# Mutating an antibody Fv against a DUF317 protein

The target was a DUF317 domain-containing protein, or possibly one domain of it. Its binding site was made of loops and short stretches of strand, rich in small and acidic residues.

Target sequence: MNWASWTTSGVYAGAGGVRTEEVGILAGDLTVHTTWSDGQASVAVQYSGSSDWFTLAGSPVPCPSEEESRAFHQSVVEAVRAGDGATVPVAGSPPEPPPPPAP

Starting Fv: VH: QVQLVQSGAEVKKPGASVKVSCKASGYTFTRYNMHWVRQAPGQGLEWMGWIDPESGRSNYAQKVQGRVTMTADTSTSTAYMDLRSLRSDDTAVYYCARSDGGIRLDVWGQGTTVTVSS VL: DIVMTQTPLSLSVTPGQPASISCKSSQSLLRSDGNNALYWYLQKPGQPPQLLIYEGSNRFSGVPDRFSGSGSGTDFTLKISRVEAEDVGIYYCMQHKGKTITFGQGTKVEIK

Structure prediction before any mutation:
Amino acid sequence: MNWASWTTSGVYAGAGGVRTEEVGILAGDLTVHTTWSDGQASVAVQYSGSSDWFTLAGSPVPCPSEEESRAFHQSVVEAVRAGDGATVPVAGSPPEPPPPPAP
Amino acid sequence: QVQLVQSGAEVKKPGASVKVSCKASGYTFTRYNMHWVRQAPGQGLEWMGWIDPESGRSNYAQKVQGRVTMTADTSTSTAYMDLRSLRSDDTAVYYCARSDGGIRLDVWGQGTTVTVSS
Amino acid sequence: DIVMTQTPLSLSVTPGQPASISCKSSQSLLRSDGNNALYWYLQKPGQPPQLLIYEGSNRFSGVPDRFSGSGSGTDFTLKISRVEAEDVGIYYCMQHKGKTITFGQGTKVEIK
């Protein structure tokens, strides 16, 4: 059985936050955890340092490989940072370019 | 400005139902959870539950579980709380409150008085 | 559910004097990042509650600096350094650590 996991702490979700299945909209300092197994990626979030994990809406998604799951995890982290009611991006899609930096 | 405006006062008999509305303005309605909190006369605040206006997911306090339904209409930016099988101890002011960041209730409606009497 | 217990339930204060309100939780509200899931609200007579303090010690926008929150874990304190007439009302602590919210019983602050 092949699996992998990726964890990023200190992911600050701004205004509009992210959408979870268990508690609705969440924002602030989050930890993002992606688990890849059996061609699927599952994403959970928590307030950093808490024990309660919540499912990021749209999870799980198809994710063909472990390598793609690493790139997918990074795209999730960027979506969470963007906020605005973010859900899981579609795995295997080309990454969106980052927005231009503010002056 | 961010504002929550609630429907007017209600007088009901035991066994009836009440549906309180909460119209939101000044912010993106679908990006904040909406909570309902009630306060019986001379008593403290009692959380009743929340709804995510876009997904329709909700969670209710155990004391009102089975008697309450929370809904939202995103086309009118209006949240609703429907409380059934009313009892005299449901007499209270009912508040809607927006959740900022999913963790704090930063904007409150003006309150809706519901009186349940025989 | 996490039980929140406030003391005292009523407080009569001479104007200009300090006031202190205690809030205890049945479970730790501390997160490992050092923040507490603890909030303070004031409900002035005839008004809805308004947020004063978030995450244990942070003043919300527009809240005067005579209000301060302290404590961690299970024991929290709201202090008013100099009570003014506009501070009368009922103060509530609230927790939102997980899926549910609970409020303390409230502390009524009056001028004497």
């Amino acid at each position: 059985m092949n699996w992998a996991s990726w964890t990023t702490s200190g992911v600050y979700a701004g205004a509009g936050g992210v959408r979870t299945e268990e508690v609705g909209i969440l924002a602030g300092d989050l930890t993002v955890h992606t688990t890849w197994s059996d061609g699927q990626a599952s994403v959970a979030v928590q307030y950093s340092g808490s024990s309660d994990w919540f499912t990021l809406a749209g999870s799980p998604v198809p994710c063909p490989s472990e390598e793609e799951s690493r790139a997918f995890h990074q795209s999730v982290v960027e979506a969470v940072r963007a906020g605005d009611g973010a859900t899981v991006p579609v795995a295997g899609s080309p990454p969106e370019p980052p927005p231009p930096p503010a002056p | 400005q961010v504002q929550l405006v609630q429907s007017g006062a209600e007088v009901k008999k035991p066994g009836a139902s009440v549906k309180v509305s909460c119209k939101a303005s000044g912010y993106t309605f679908t990006r904040y959870n909406m909570h309902w909190v009630r306060q019986a006369p001379g008593q403290g605040l009692e959380w009743m539950g929340w709804i995510d206006p876009e997904s329709g997911r909700s969670n209710y306090a155990q004391k009102v579980q089975g008697r309450v339904t929370m809904t939202a209409d995103t086309s009118t930016s209006t949240a609703y709380m429907d409380l059934r099988s009313l009892r005299s101890d449901d007499t209270a002011v009912y508040y809607c409150a927006r959740s900022d960041g999913g963790i704090r209730l930063d904007v409150w409606g003006q309150g809706t008085t519901v009186t349940v009497s025989s | 559910d996490i039980v929140m217990t406030q003391t005292p339930l009523s407080l009569s204060v001479t104007p200009g004097q300090p006031a202190s309100i205690s809030c205890k939780s049945s479970q730790s509200l501390l997160r490992s990042d050092g923040n507490n899931a603890l909030y303070w609200y004031l409900q002035k007579p005839g008004q809805p509650p308004q947020l004063l303090i978030y995450e244990g010690s942070n003043r919300f926008s527009g809240v005067p600096d005579r209000f301060s929150g302290s404590g961690s874990g299970t024991d929290f304190t709201l202090k008013i350094s100099r009570v003014e007439a506009e501070d009368v009302g009922i103060y509530y602590c609230m927790q939102h650590k997980g899926k549910t919210i609970t409020f303390g019983q409230g502390t009524k602050v009056e001028i004497k």

All structures and binding outcomes here were predicted, not measured. Antibody residues are marked VH or VL and numbered sequentially along each chain; unmarked residues belong to the target.

At the start, VH lay along the target from G16 to A27 and also reached Y47 and D84, while VL met Y47, G49, F54, E22 and V23. Each mutant was compared with the parent sequence, meaning the best design up to that point.

## VL R31->L and VL S32->F

Together, VL R31->L and VL S32->F were predicted to impair binding. In CDR-L1, leucine only grazed Y47, where arginine had packed. Phenylalanine rested on S48 and G49 but lost serine's hydrogen bonds to the G49 backbone, perhaps a poor trade on a polar loop.

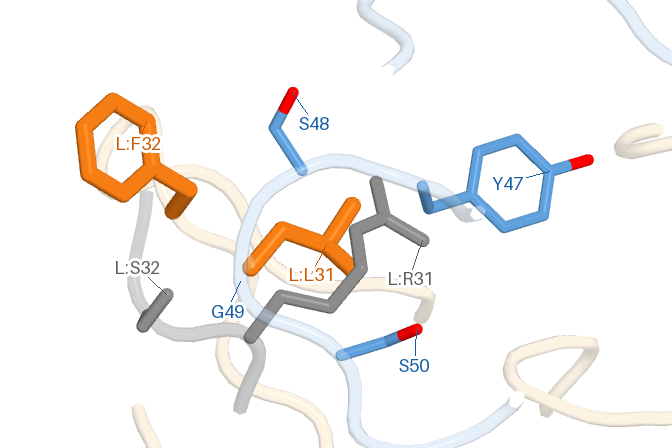
VL R31->L and VL S32->F near Y47, S48 and G49, with old side chains gray, new ones orange and target residues blue. These views use one predicted model apiece and draw its polar contacts as dashes; the description keeps to bonds found in a majority of the models.

## VH W50->F and VH E54->W

Predicted binding was severely impaired by VH W50->F with VH E54->W. In CDR-H2, the original tryptophan had covered E22, V23 and G24, and glutamate had formed a salt bridge with R19. The mutant could not be placed reliably, leaving the cause unresolved.

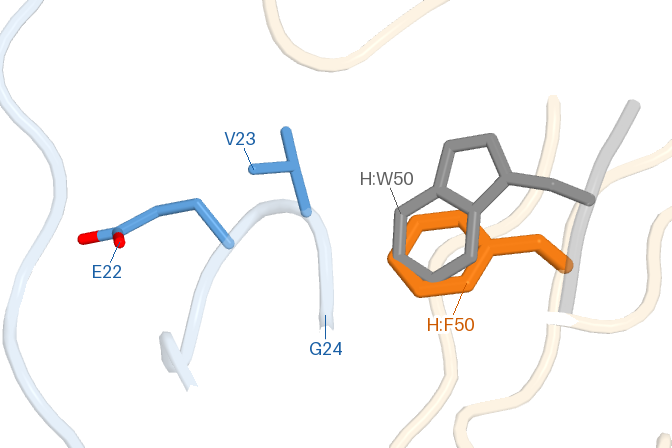
VH W50->F beside E22, V23 and G24.

## VH R31->Y

VH R31->Y was predicted to improve binding and was carried forward. This CDR-H1 arginine had made a salt bridge with D84 but sat near the positive R19. Tyrosine hydrogen-bonded to D84 and packed against it, A15 and G16. A neutral ring plausibly relieved the repulsion while keeping D84 engaged.

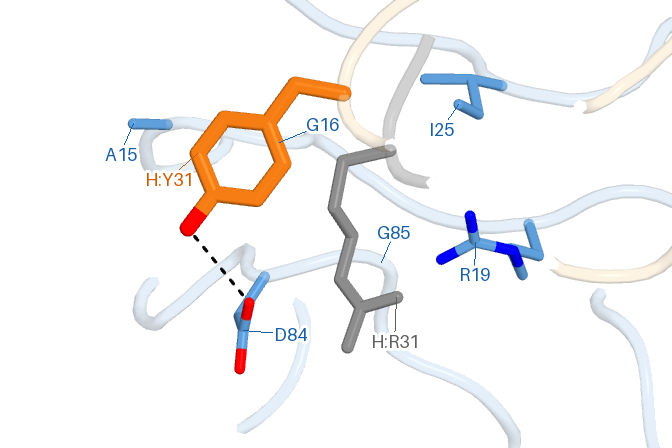
VH R31->Y among A15, G16, R19 and D84.

## VH E54->G and VL S32->H

Combining VH E54->G with VL S32->H was predicted to improve binding, and both joined the parent sequence. Glycine gave up the salt bridge to R19. Histidine kept the backbone pairing with G49 but lost serine's side-chain hydrogen bond, and VL R31 came off Y47. These losses did not explain the gain, and neither mutation could be credited alone.

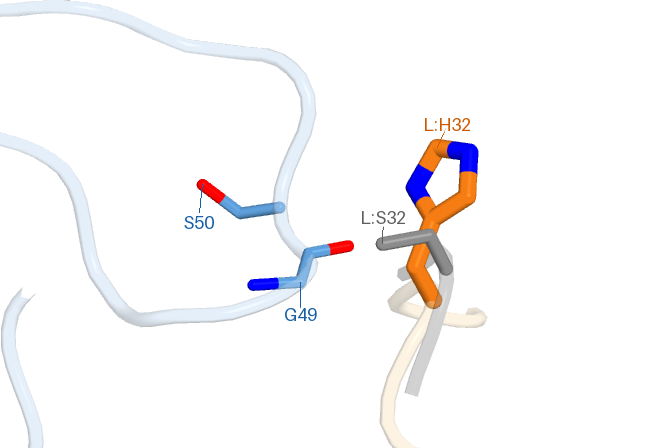
VL S32->H beside G49 and S50.

## VH Y31->S and VL H32->S

VH Y31->S with VL H32->S was predicted to impair binding greatly. The VH serine scarcely reached G16 and D84, losing the ring's packing and hydrogen bond, while the VL serine regained its bond to G49. Lost packing seemed the likelier cause, although the VL reversion may have contributed.

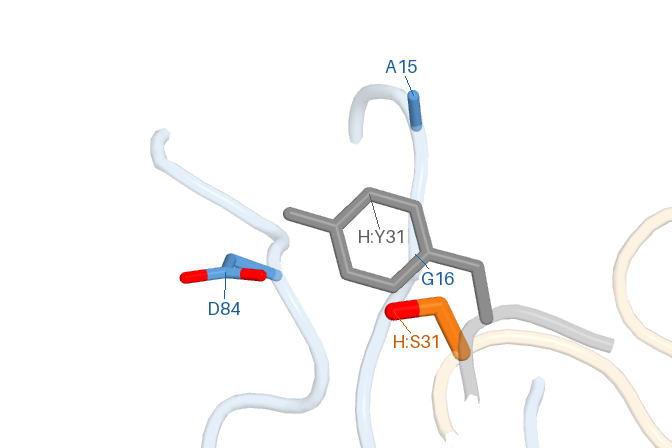
VH Y31->S near A15, G16 and D84.

## VH Y31->L and VH W50->L

The pair VH Y31->L and VH W50->L impaired predicted binding. VH L31 still met G16 and D84 but had no hydroxyl for a hydrogen bond, and VH L50 only brushed V23 and G24. The VH G101 backbone also lost its bond to Y47.

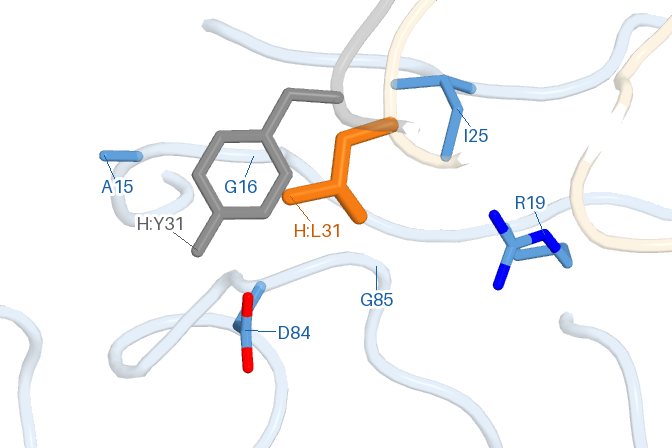
VH Y31->L near A15, G16 and D84.

## VH W50->N and VH S55->D

VH W50->N plus VH S55->D was predicted to impair binding sharply. Tryptophan's broad surface over E22 to G24 gave way to a small polar group, and a serine at the edge of R19 became acidic. No trustworthy complex emerged to show which mattered.

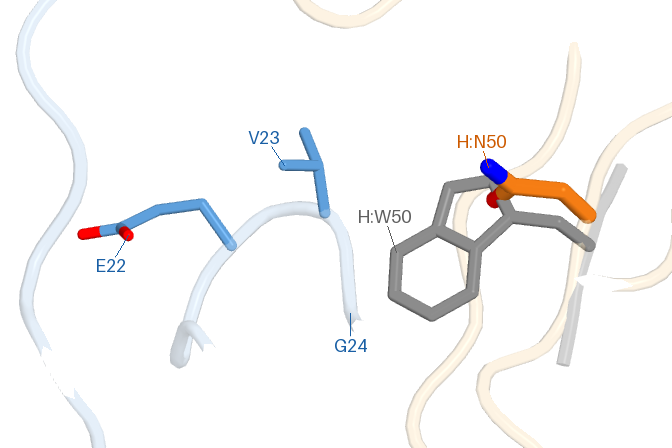
VH W50->N beside E22, V23 and G24.

## VH R104->N and VL N36->S

Binding was predicted to improve with VH R104->N and VL N36->S, and both were kept. Neither position, in CDR-H3 and CDR-L1 respectively, touched the target consistently before or after. However, VH D100 gained packing and a backbone hydrogen bond with A27, and the VH G102 backbone bonded to Y47 as VH I103 left it. The pair may have let CDR-H3 settle differently.

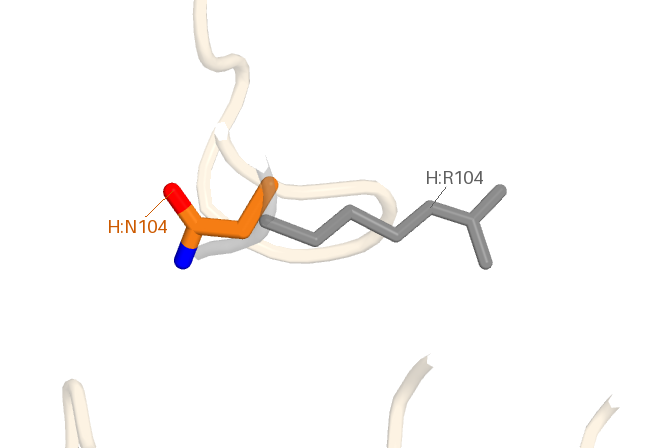
VH R104->N, with no target residue near enough to draw.

## VL G98->I

VL G98->I was predicted to impair binding. This CDR-L3 glycine had made only glancing contact. Isoleucine pressed against D52, while hydrogen bonds from VL K97 to S51 and from the VH D100 backbone to Y47 disappeared. Nonpolar bulk probably suited this charged spot poorly.

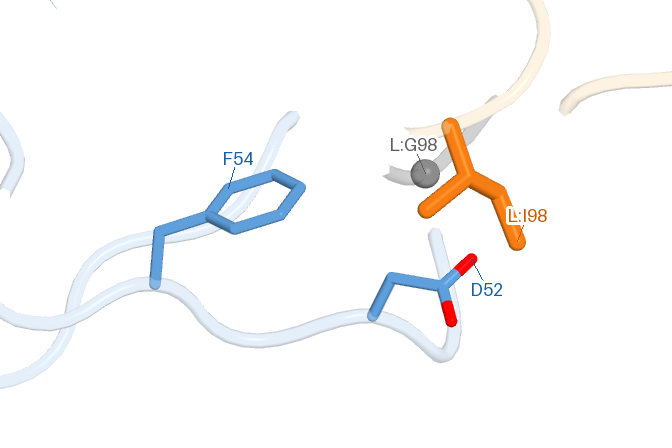
VL G98->I beside D52 and F54.

## VH W50->M

VH W50->M left predicted binding about the same, so tryptophan stayed. Methionine only skimmed V23 and G24, and VH S55 lost its packing on R19, but VH N59 gained a possibly compensating hydrogen bond to the E22 backbone. A ring here thus appeared dispensable, a warning against blaming the earlier double mutants on its loss alone.

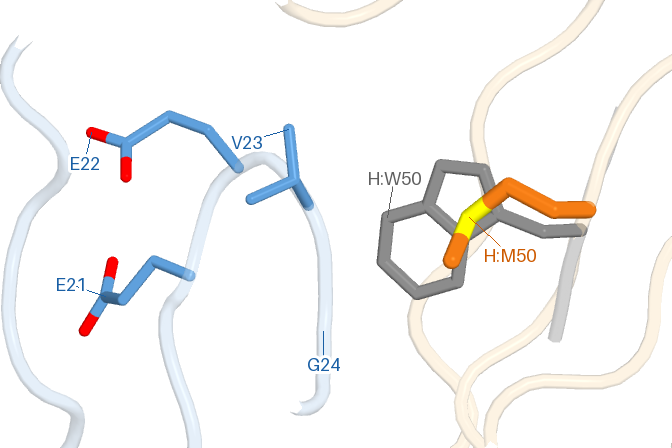
VH W50->M along E21, E22, V23 and G24.

## VH Y31->R

The reversion VH Y31->R was predicted to impair binding. Arginine kept contact with A15 and G16 and formed a salt bridge with D84, but no longer packed on it, and VH D100 lost its bond to Y47. Tyrosine's fit apparently outweighed the charge pairing.

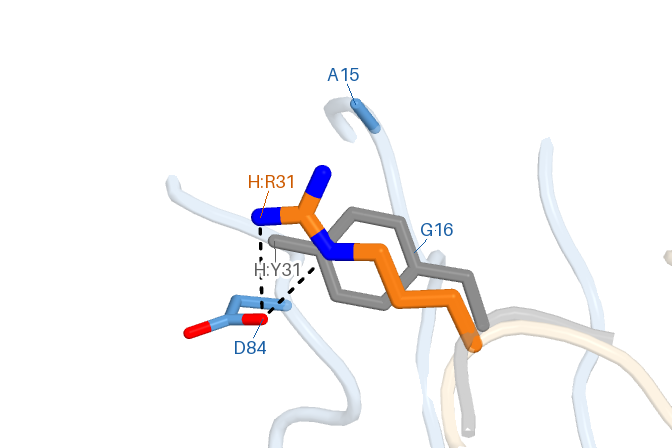
VH Y31->R near A15, G16 and D84.

## VH N33->Y and VL L30->S

VH N33->Y with VL L30->S was predicted to impair binding severely. The CDR-H1 asparagine had hydrogen-bonded to the backbone of V23 and I25, whereas the CDR-L1 leucine had hardly met G49 and S50. Tyrosine may have been too large for asparagine's niche, but there was no dependable pose to confirm it.

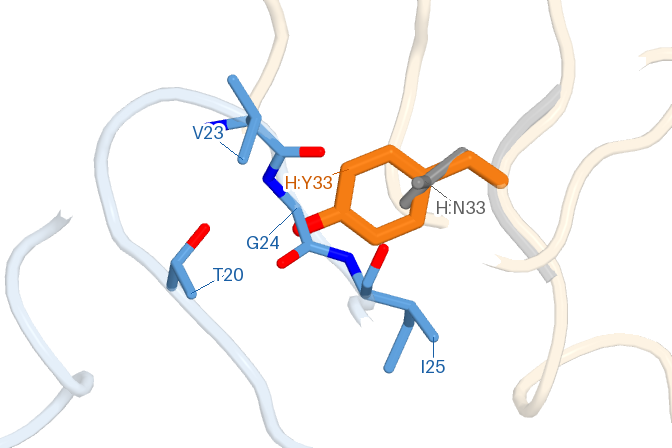
VH N33->Y, overlaid on the parent sequence's pose, near T20, V23, G24 and I25.

## VL H96->G

On its own, VL H96->G impaired predicted binding. Neither residue held a lasting target contact from this CDR-L3 position. VL gained contacts with S50 and D52, but VH D52 and VH S55 stopped packing on R19, and VH D100 lost its backbone bond with A27. Histidine may have supported the neighbouring loops.

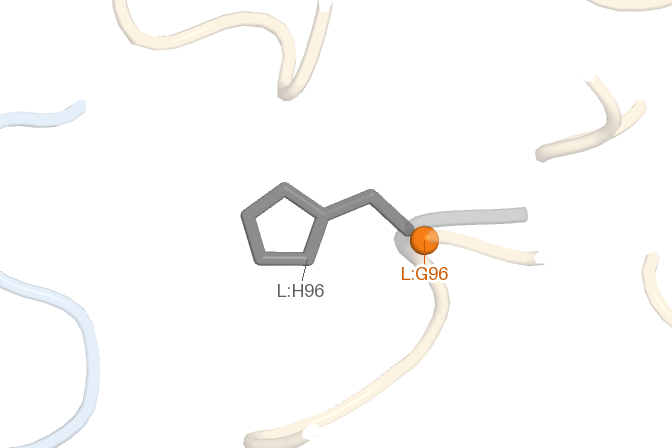
VL H96->G, with no target residue within drawing range.

## VH S55->D and VL K97->Y

VH S55->D and VL K97->Y were jointly predicted to impair binding. Aspartate lay against R19 as serine had. In CDR-L3, tyrosine reached S50 and the S51 backbone but gave up lysine's salt bridge with D52, a likely cost. The bond from VH D100 to Y47 also went.

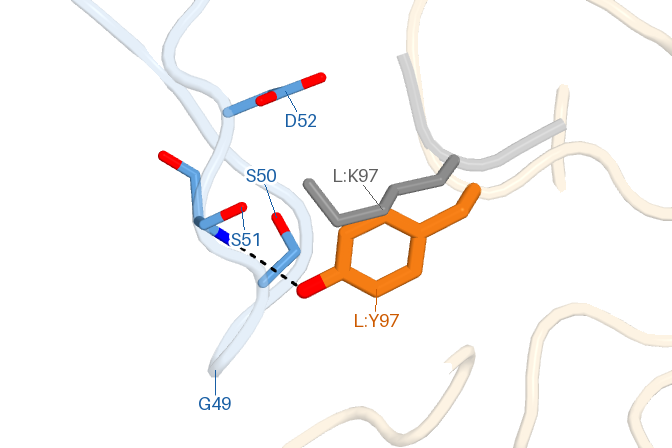
VL K97->Y beside S50, S51 and D52.

## VH G54->Y and VL K99->Y

Introducing VH G54->Y and VL K99->Y was predicted to impair binding greatly. The VH tyrosine packed on R19, and the VL tyrosine added F54 to lysine's contacts with E22 and V23. Yet VH D52 lost its packing on R19 and G24, and VH S55 on R19. The rings may have displaced better contacts, and a positive charge near E22 was also gone.

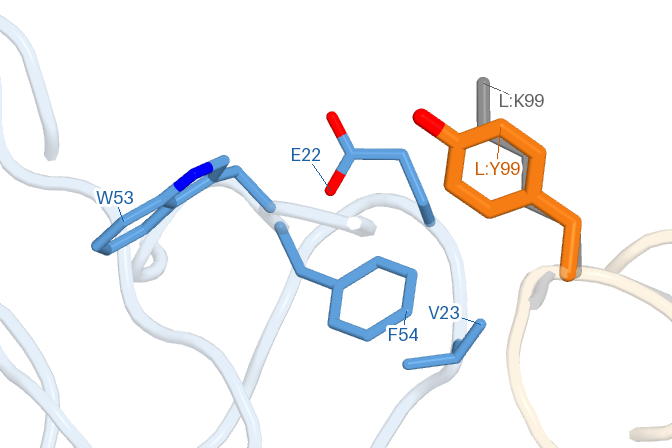
VL K99->Y among E22, V23, W53 and F54.

## VL K97->W

VL K97->W alone was predicted to impair binding. Tryptophan leaned on S50, without lysine's hydrogen bond to S51 or salt bridge to D52, and VH D100 lost its bond to Y47. This suggested that the loop needed a polar partner more than extra surface.

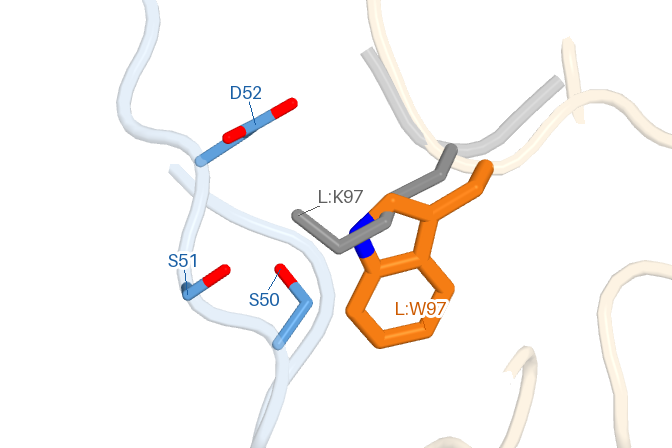
VL K97->W beside S50, S51 and D52.

## VH Y31->R and VL K97->R

Predicted binding was impaired by VH Y31->R with VL K97->R. The VH arginine again traded packing on D84 for a salt bridge, while the VL arginine kept the bridge to D52 but missed S51. Because VH Y31->R had been unfavorable alone, the VL mutation's effect remained uncertain.

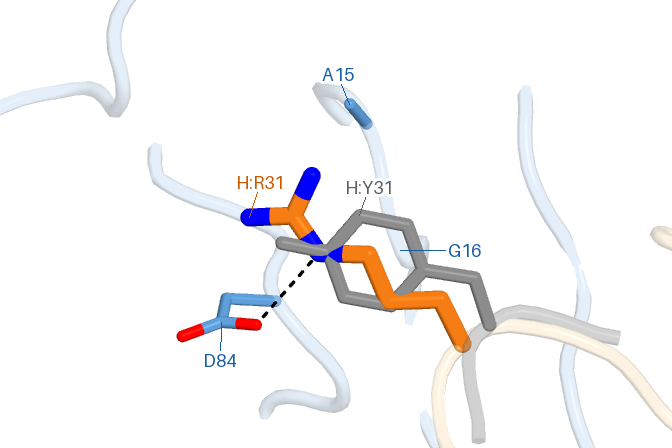
VH Y31->R beside A15, G16 and D84.

## VH Y31->L and VH R57->S

VH Y31->L with VH R57->S was predicted to impair binding sharply. Leucine lost the contact with A15 and the hydrogen bond to D84. In CDR-H2, serine barely reached E21, where the long, positive arginine had rested. Both losses could have contributed.

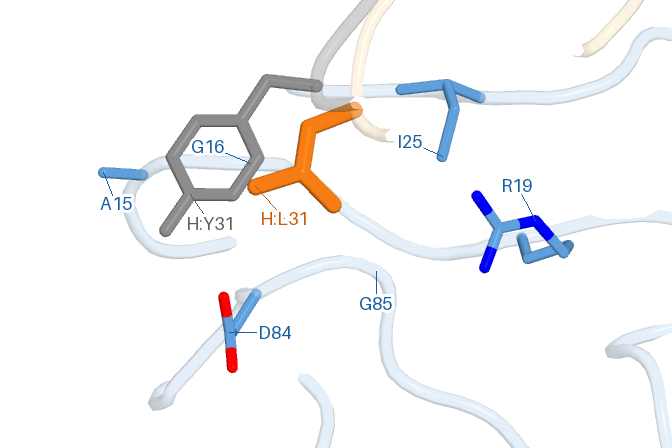
VH Y31->L among A15, G16, R19 and D84.

## The final design and the target's preferences

The best design carried VH R31->Y, VH E54->G, VH R104->N, VL S32->H and VL N36->S. It was predicted to bind far better than the start, with a confidently modelled interface.

Final Fv: VH: QVQLVQSGAEVKKPGASVKVSCKASGYTFTYYNMHWVRQAPGQGLEWMGWIDPGSGRSNYAQKVQGRVTMTADTSTSTAYMDLRSLRSDDTAVYYCARSDGGINLDVWGQGTTVTVSS VL: DIVMTQTPLSLSVTPGQPASISCKSSQSLLRHDGNSALYWYLQKPGQPPQLLIYEGSNRFSGVPDRFSGSGSGTDFTLKISRVEAEDVGIYYCMQHKGKTITFGQGTKVEIK

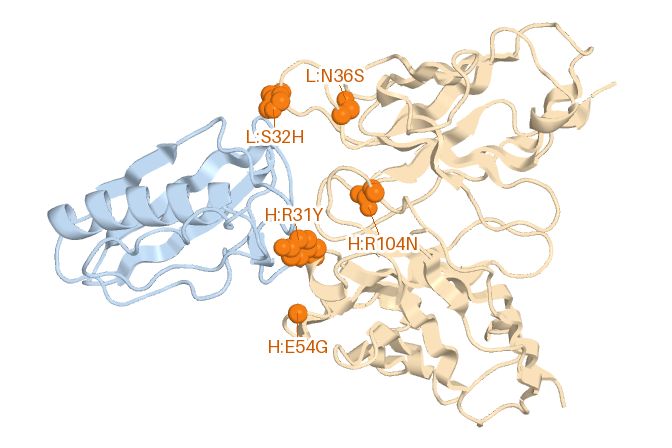
The final complex, with the target pale blue, the Fv pale orange and side chains that differ from the start as orange spheres.

The predictions favored VH Y31, a neutral aromatic able to hydrogen-bond, against A15, G16 and D84, and the positive VL K97 against S51 and D52. Single mutants supported both, as they did the tiny VL G98 and the apparently structural VL H96. At VH position 50, either tryptophan or methionine served.

Other preferences rested on contacts and paired mutations: the compact, polar VH N33 against the V23 and I25 backbone, the acidic VH D52 at R19, and the long, basic VH R57 and VL K99 by E21 and E22. The CDR-H3 backbone held A27 and Y47. VH G54 with VL H32, and VH N104 with VL S36, were favored as pairs.

The predictions generally disfavored replacing small or polar interface residues with bulky hydrophobic or aromatic ones, especially when that cost existing hydrogen bonds, the salt bridge to D52 or the packing around R19.